Mutating an antibody against diphthamide biosynthesis protein 3

The target is diphthamide biosynthesis protein 3 from Bacillariophyta: MSIYEEIEIEDMTFDPDELIYTYPCPCGDKFRITLEELWDGEDIAKCPSCTLRIAVIFDEEDLPELPPDEDEEEEEEPAEELQTKMQTLKESNRIKQATIQVAALFVQLELLQTMLFQHLVERWTTNCRGTRQ

The starting antibody Fv, numbered sequentially along each chain, is: VH: EVQLVESGGGLVQPGGSLRLSCAASGFKSRSGKMHWVRQAPGKGLEWVASIWLTTGDESYADSVKGRFTISADTSKNTAYLQMNSLRAEDTAVYYCARQRFVKIPSGSVGRIDYWGQGTLVTVSS VL: DIQMTQSPSSLSASVGDRVTITCRASQSISNKLAWYQQKPGKAPKLLIYSASILASGVPSRFSGSRSGTDFTLTISSLQPEDFATYYCQQQFKSPSTFGQGTKVEIK

Predicted structure:
């Protein structure tokens, strides 16, 4: 299944009530993709009346924000949420440093395992060959 | 209170069919994405299928493509999984789950924070 | 399909220990990774989403991080209620895929 055309999101029509981007299809209907689909990483708009598809070109940073979810409005308080986000960002930086150290340790462990195996092989072969002296 | 309840599991012979239901209650929004995730006995989680509630756009794992069909009836707040041509390897607990979007500093992100209790499907001769 | 390689497959630790579980993606998935906790006979429970953001009601001893395609779940001080199986999941590209799971046992 191939892409009929690649379209910049700026050339699509946005319906702010339905949160849907549309673009005219040769069949007479419209390609569509929702704002939710775009935020979830989808980039293929489909026509409901035919099998044509378009690729939507966009940067996530340029997408409009999703409006508040009615269910989400009951979860968190803004002040606590801001403080939590600040703490999460601080923890993310600390975790990034720790993750780099863990990844480095993992690489070192793999290298040590490789070097140990090579050392054992070399010791085995040296013992077999070097016993004459 | 938000709740997902699966039903329709049971014992079926290979080649048979079953239809699972996932009844949702307490959700104000009718948007988002519904998922089916299964877990074979003693095994890990496997994503099976998902559907976008607004558009009806479907996605399937390769292991179930052509055999399973996900659907949703938003007027009943219920998602379905029609399972045909069942095989022994389809034996699992089937969970339905709902993905919602939350705001973060870099935009919006989906998270799957509501899960049903699961319904057992056993495919055995 | 994106493969999620989770390690270790199991571990034993004592209450108070720092526990680290890793997940490696077979390709870039940005930060679109979630961590789940599952206890026997129960549905999975979301712990972490977007690689590092704690879900509501999850204790602060849980944290997540990303380095490239390597993702880490850390429990800073293991508690008896943390005895469970942990899964990562990528939500970057269909089909969504899970790691094989890590069973955490208390010594």
């Amino acid at each position: 299944m191939s892409i009929y055309e690649e379209i910049e999101i700026e050339d699509m029509t946005f319906d702010p009530d339905e949160l849907i981007y549309t673009y005219p299809c040769p069949c007479g209907d419209k390609f569509r993709i929702t704002l939710e689909e775009l935020w979830d990483g989808e980039d293929i708009a489909k026509c409901p009346s035919c099998t044509l598809r378009i690729a939507v070109i966009f940067d996530e940073e340029d997408l409009p924000e999703l409006p508040p979810d009615e269910d989400e409005e009951e979860e968190e308080e803004p002040a606590e949420e801001l403080q939590t986000k600040m703490q999460t960002l601080k923890e993310s930086n600390r975790i990034k440093q720790a993750t780099i150290q863990v990844a480095a340790l993992f690489v070192q462990l793999e290298l040590l395992q490789t070097m140990l195996f090579q050392h054992l092989v070399e010791r085995w072969t040296t013992n077999c060959r070097g016993t004459r002296q | 209170e938000v709740q997902l309840v699966e039903s329709g599991g049971g014992l079926v012979q290979p080649g048979g069919s079953l239809r699972l239901s996932c009844a949702a209650s307490g959700f104000k929004s009718r948007s988002g994405k519904m998922h089916w995730v299964r877990q074979a006995p003693g095994k890990g989680l496997e994503w099976v299928a998902s559907i976008w509630l607004t558009t009806g756009d479907e996605s399937y794992a390769d292991s179930v493509k052509g055999r399973f069909t996900i659907s949703a009836d938003t007027s009943k707040n219920t998602a379905y999984l029609q399972m045909n041509s069942l095989r022994a390897e389809d034996t699992a607990v089937y969970y339905c789950a709902r993905q919602r979007f939350v705001k973060i500093p870099s935009g919006s992100v989906g998270r799957i924070d509501y899960w049903g209790q699961g319904t057992l499907v056993t495919v055995s001769s | 399909d994106i493969q999620m390689t989770q390690s270790p497959s199991s571990l034993s630790a004592s209450v108070g220990d720092r526990v680290t579980i890793t997940c490696r993606a077979s390709q870039s998935i940005s930060n679109k990774l979630a961590w789940y906790q599952q206890k026997p006979g129960k549905a999975p429970k979301l712990l972490i989403y977007s690689a590092s953001i704690l879900a509501s009601g999850v204790p602060s001893r849980f944290s997540g991080s990303r380095s490239g395609t390597d993702f880490t779940l850390t429990i800073s001080s293991l508690q008896p209620e943390d005895f469970a199986t942990y899964y990562c999941q990528q939500q970057f590209k269909s089909p969504s895929t899970f790691g094989q799971g890590t069973k955490v046992e208390i010594k």

Every structure and outcome here is a computed prediction, with no measured affinity behind it.

Round one makes heavy-chain p.Lys33His/p.Pro105Ala, and the predicted effect is strongly negative. Lys33 forms a salt bridge with target Asp40, while Pro105 has no steady contact. The variant cannot be placed reliably on the target. A shorter, mostly uncharged histidine probably forfeits the bridge, but losing proline could also loosen CDR-H3.

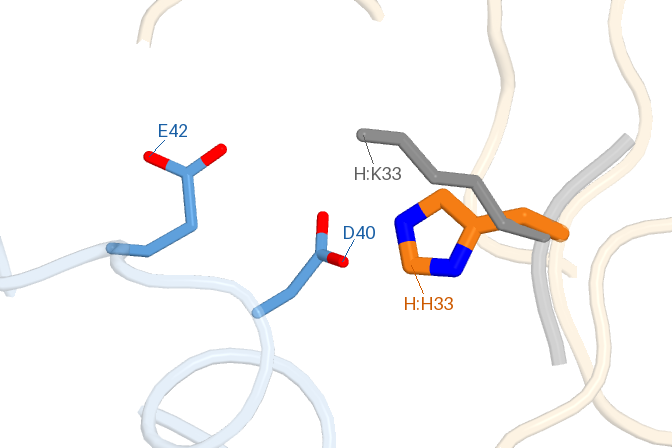
Heavy-chain p.Lys33His is overlaid on the earlier pose near target Asp40 and Glu42, with the old side chain gray, the new one orange and target residues blue. Only one of the repeated predictions is pictured each time, with dashes for its possible hydrogen bonds; the text counts only contacts that most of the models share.

Round two, heavy-chain p.Ser108Ile, is expected to hurt. Isoleucine rests against target Trp39 and Leu66 just as serine does, but the pose moves. Despite one new hydrogen bond elsewhere, heavy-chain Lys28, Gln99 and Phe101 lose contacts with target Glu74, Asp40 and Trp39, respectively. The branched side chain may fit this part of CDR-H3 poorly.

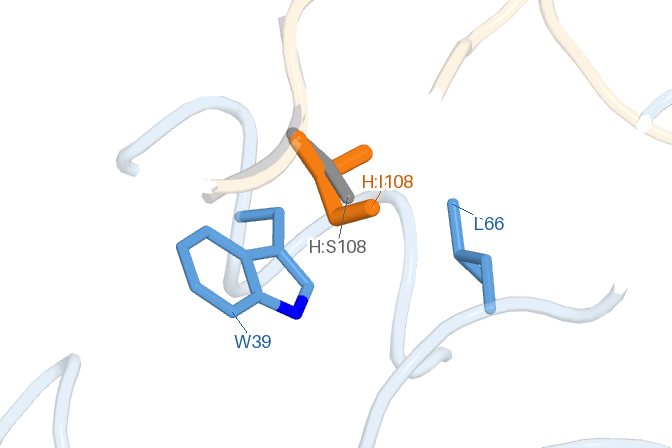
Heavy-chain p.Ser108Ile is shown with target Trp39 and Leu66.

In round three, heavy-chain p.Val102Ile/p.Lys103Val/p.Ser108Gly is predicted to be deleterious. Ile102 gains packing on target Asp69, but Val103 trades lysine's salt bridge with target Glu65 for contact with Leu66, and Gly108 hardly reaches target Trp39 and Leu66. The lost charge pair and thinner packing could both contribute.

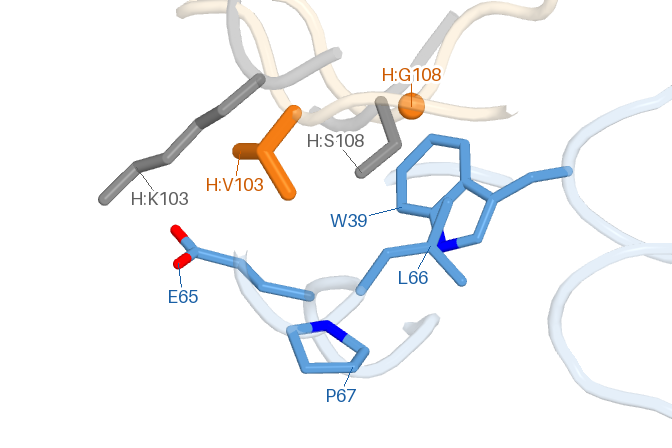
Heavy-chain p.Lys103Val/p.Ser108Gly is shown with target Trp39, Glu65 and Leu66.

Round four tries heavy-chain p.Val102Tyr, which is predicted to be neutral. Valine and tyrosine both merely graze target Glu72, so the ring adds no useful contact. The starting design remains the incumbent.

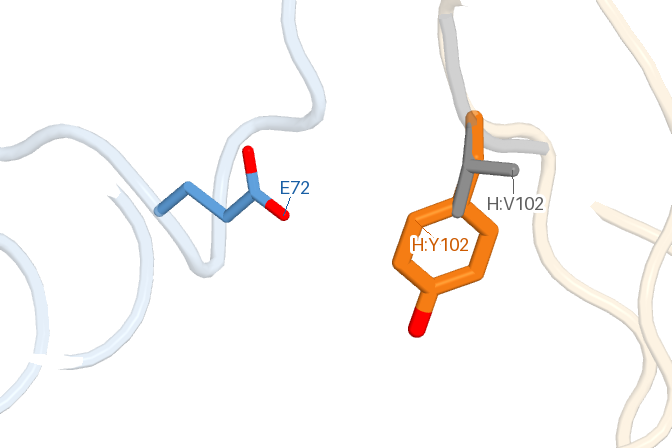
Heavy-chain p.Val102Tyr is shown beside target Glu72.

For heavy-chain p.Thr54Ser, in round five, little change is expected. Threonine packs against target Thr34, whereas serine, one methyl group smaller, only brushes Thr34 and Glu36. The pose shifts, and heavy-chain Lys28 and Thr55 lose bonds to target Glu74 and Arg32, so these contacts appear dispensable. The mutation is not kept.

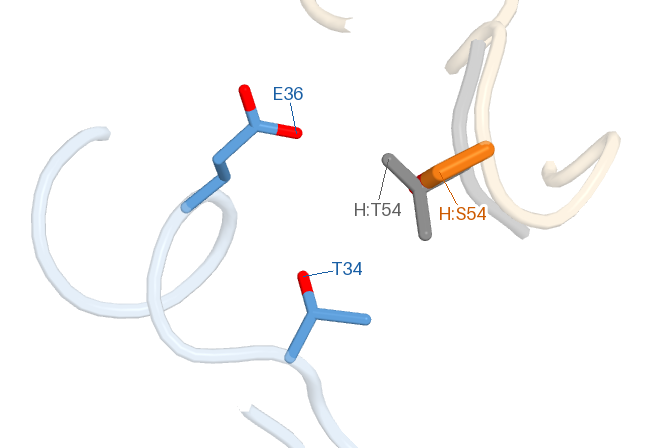
Heavy-chain p.Thr54Ser is shown with target Thr34 and Glu36.

Round six pairs heavy-chain p.Ser29Asn/p.Val102Lys and is expected to hurt badly. In the incumbent, Ser29 makes a backbone hydrogen bond with target Asp71, and Val102 lies at the edge of target Glu72. Lysine might seem suited to that acidic neighbor, but no dependable pose emerges, leaving no contacts to show which mutation is responsible.

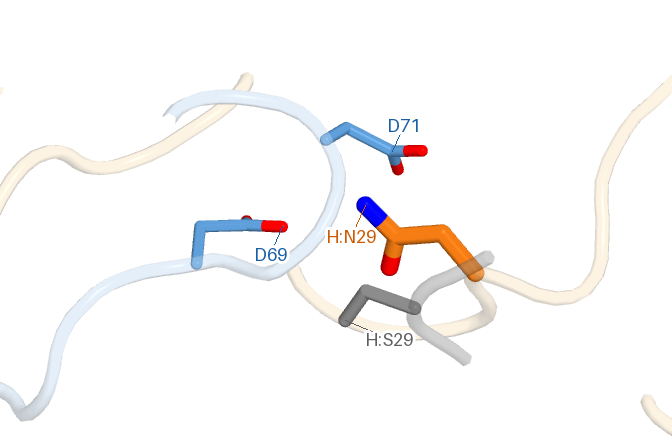
Heavy-chain p.Ser29Asn is overlaid on the earlier pose near target Asp69 and Asp71.

Round seven brings light-chain p.Lys32Arg/p.Ala55Gln, and the predicted effect is positive. Arginine, in CDR-L1, keeps lysine's salt bridge with target Glu60 and its hydrogen bond to the Trp39 backbone. It also packs on target Asp40 and bonds to that residue's backbone, as its broad group of hydrogen-bond donors allows. The pose adjusts, letting heavy-chain Arg111 pair with target Glu72, though heavy-chain Asp113 also nears that acid. Position 55 has no steady contact before or after, making arginine the likelier contributor. Both mutations enter the incumbent.

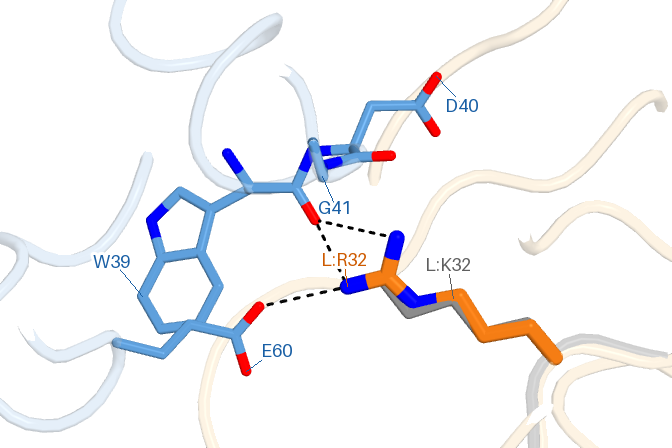
Light-chain p.Lys32Arg is shown with target Trp39, Asp40 and Glu60.

Round eight combines heavy-chain p.Trp52His/p.Thr55Tyr with light-chain p.Asn31Tyr, and is predicted to be highly deleterious. Before the change, Trp52 lies across target Glu36, Glu37 and Asp40, Thr55 makes a backbone hydrogen bond with target Arg32, and Asn31 has no steady partner. Afterward, the binder has no trustworthy pose. Shrinking the tryptophan is a plausible cause, although either tyrosine could also interfere.

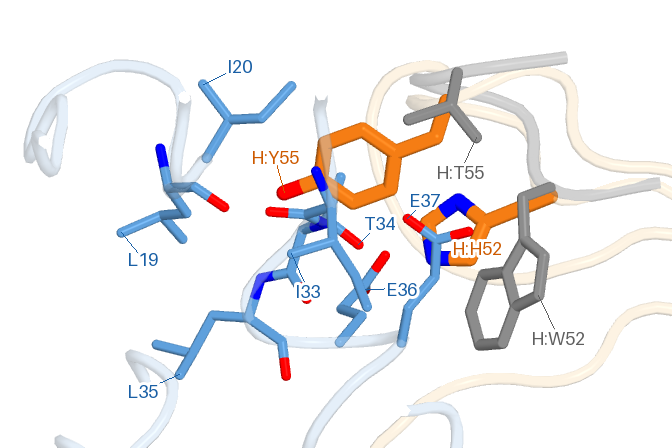
Heavy-chain p.Trp52His/p.Thr55Tyr is overlaid on the earlier pose near target Thr34, Glu36 and Glu37.

Heavy-chain p.Ser108His, in round nine, is expected to help. With a shift in pose, histidine retains serine's packing on target Trp39 and Leu66, extends it to Glu65, and forms hydrogen bonds with Glu65 and the Leu66 backbone. A flat, polar ring seems to suit this mixed patch, offering bonds that isoleucine's side chain cannot make. His108 is carried forward.

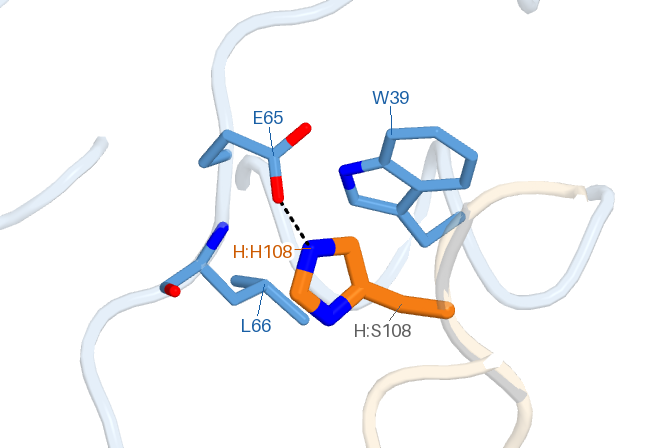
Heavy-chain p.Ser108His is shown with target Trp39, Glu65 and Leu66.

Round ten joins heavy-chain p.Asp57Ser with light-chain p.Ser94Tyr, a pair predicted to be beneficial. Asp57 sits close to the like charge of target Glu37, and serine removes that repulsion while hydrogen bonding to target Lys46. Light-chain Ser94 has no steady contact, but tyrosine is long enough to pack against target Glu42 and bond to it. Heavy-chain Trp52 now engages Glu42 too, and heavy-chain Thr55 bonds to Glu37. Either mutation could drive the gain, and both are kept.

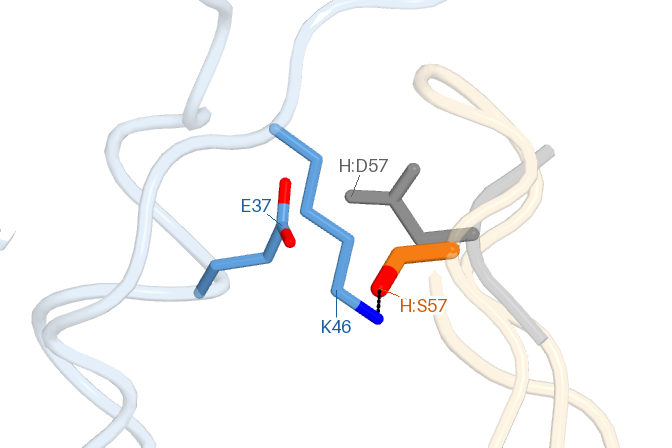
Heavy-chain p.Asp57Ser is shown with target Glu37 and Lys46.

In round eleven, heavy-chain p.Gln99Lys has a neutral predicted effect. Glutamine's hydrogen bond to target Asp40 becomes a salt bridge with added packing, and the pose moves. Heavy-chain Lys33 already pairs with Asp40, so another positive charge may add little. The incumbent keeps glutamine.

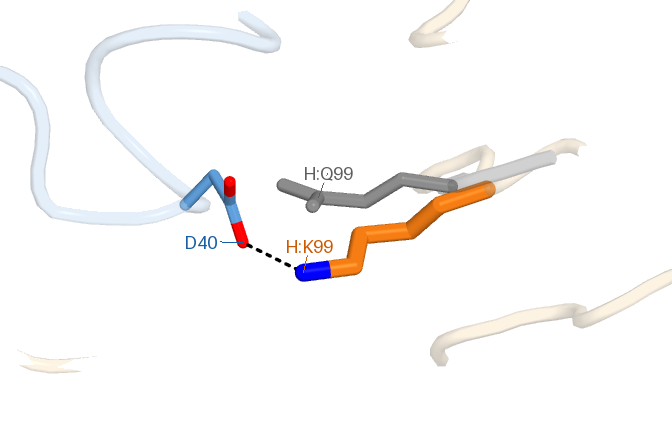
Heavy-chain p.Gln99Lys is shown beside target Asp40.

Round twelve introduces heavy-chain p.Ser31Arg/p.Thr54Ile/p.Asp113Ser, which is expected to help. Arg31 exchanges serine's hydrogen bond with target Glu36 for packing on Glu36 and Leu19, and reaches the backbone of target Glu18. Ile54 stays against target Thr34 and adds a backbone hydrogen bond with Arg32. Asp113 has no steady contact by now, and serine only skims target Glu72, but removing a negative charge may ease the approach of this acidic loop. Consistent with that, heavy-chain Arg100 gains a salt bridge with target Asp71, and heavy-chain Tyr114 bonds to Glu72. All three mutations pass into the incumbent, their individual shares unknown.

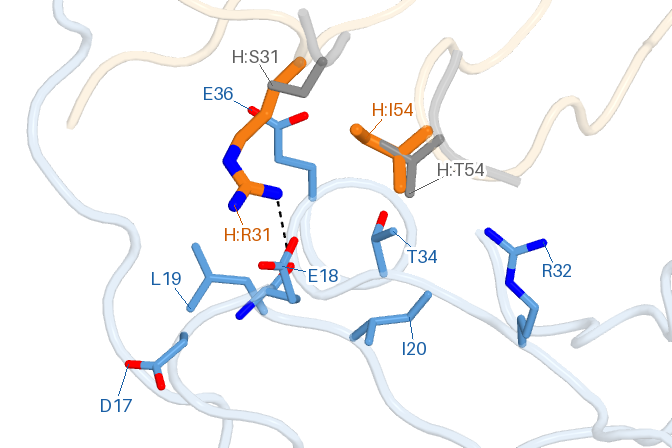
Heavy-chain p.Ser31Arg/p.Thr54Ile is shown with target Glu18, Leu19, Arg32, Thr34 and Glu36.

With heavy-chain p.Trp52His/p.Ile54Gln, in round thirteen, the predicted effect is sharply negative. Tryptophan covers target Glu36, Glu37, Asp40 and Glu42. Histidine touches Thr34 and Glu37 and bonds to Glu36, but loses Asp40 and Glu42. Gln54 stays on target Thr34, swapping the bond with Arg32 for one to the Glu18 backbone. Heavy-chain Arg31 gains a salt bridge with target Glu36 but loses its packing. The new polar bonds apparently cannot make up for the lost coverage.

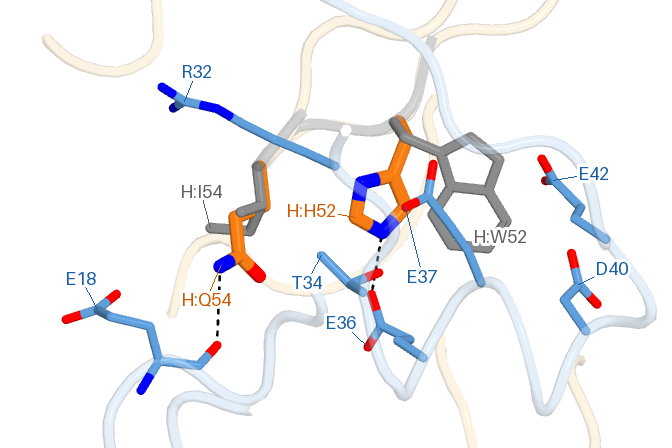
Heavy-chain p.Trp52His/p.Ile54Gln is shown with target Glu18, Thr34, Glu36, Glu37, Asp40 and Glu42.

Round fourteen, heavy-chain p.Gly26Lys/p.Trp52Arg/p.Ser106Ile, is predicted to be strongly deleterious. Arg52 forms salt bridges with all four target acids that tryptophan covers, yet packs only on Glu36 and Glu37. Positions 26 and 106 remain marginal, near target Asp71 and Trp39, respectively. The pose shifts, and heavy-chain Phe27 and Arg31 lose packing. Charge pairing may be a poor substitute for a broad, rigid ring here, though the accompanying mutations could share the blame.

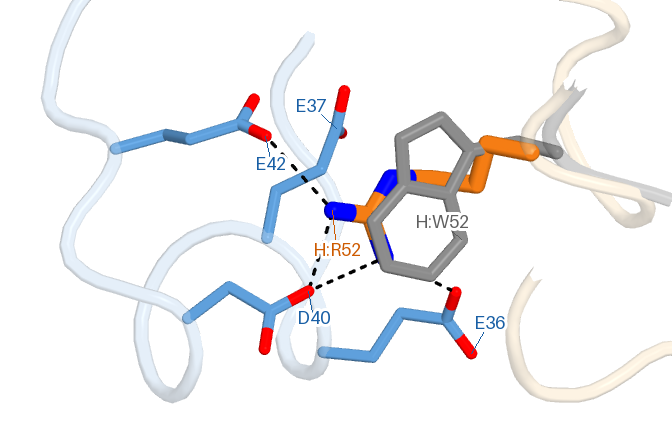
Heavy-chain p.Trp52Arg is shown with target Glu36, Glu37, Asp40 and Glu42.

The best design is the incumbent from round twelve, predicted to be far better than the start and modelled with a confident interface. It carries heavy-chain p.Ser31Arg/p.Thr54Ile/p.Asp57Ser/p.Ser108His/p.Asp113Ser and light-chain p.Lys32Arg/p.Ala55Gln/p.Ser94Tyr.

Its sequence is: VH: EVQLVESGGGLVQPGGSLRLSCAASGFKSRRGKMHWVRQAPGKGLEWVASIWLITGSESYADSVKGRFTISADTSKNTAYLQMNSLRAEDTAVYYCARQRFVKIPSGHVGRISYWGQGTLVTVSS VL: DIQMTQSPSSLSASVGDRVTITCRASQSISNRLAWYQQKPGKAPKLLIYSASILQSGVPSRFSGSRSGTDFTLTISSLQPEDFATYYCQQQFKYPSTFGQGTKVEIK

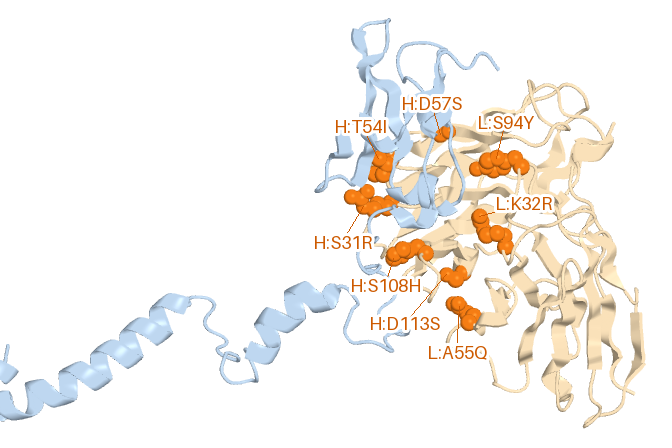
The final complex shows the target in pale blue, the binder in pale orange and the mutated side chains as orange spheres.

The predictions favor a binder that covers the target helix around Glu36, Glu37, Trp39 and Asp40 with large rings, here heavy-chain Trp52 and Phe101, with light-chain Tyr94 on nearby Glu42. Around these go positive and hydrogen-bonding side chains: heavy-chain Lys33 and Gln99 and light-chain Arg32 at target Asp40, and heavy-chain Arg31 reaching toward target Glu18. The target's acidic stretch from Glu65 to Glu72 is met by heavy-chain Arg100, Lys103 and Arg111, with a polar ring at heavy-chain 108. Small, uncharged residues suit heavy-chain 57 and 113.

The predictions argue against placing acids beside target acids, using isoleucine at heavy-chain 108, and replacing heavy-chain Trp52, although that residue is never changed alone. They also give no reward for an extra salt bridge to target Asp40 from heavy-chain 99.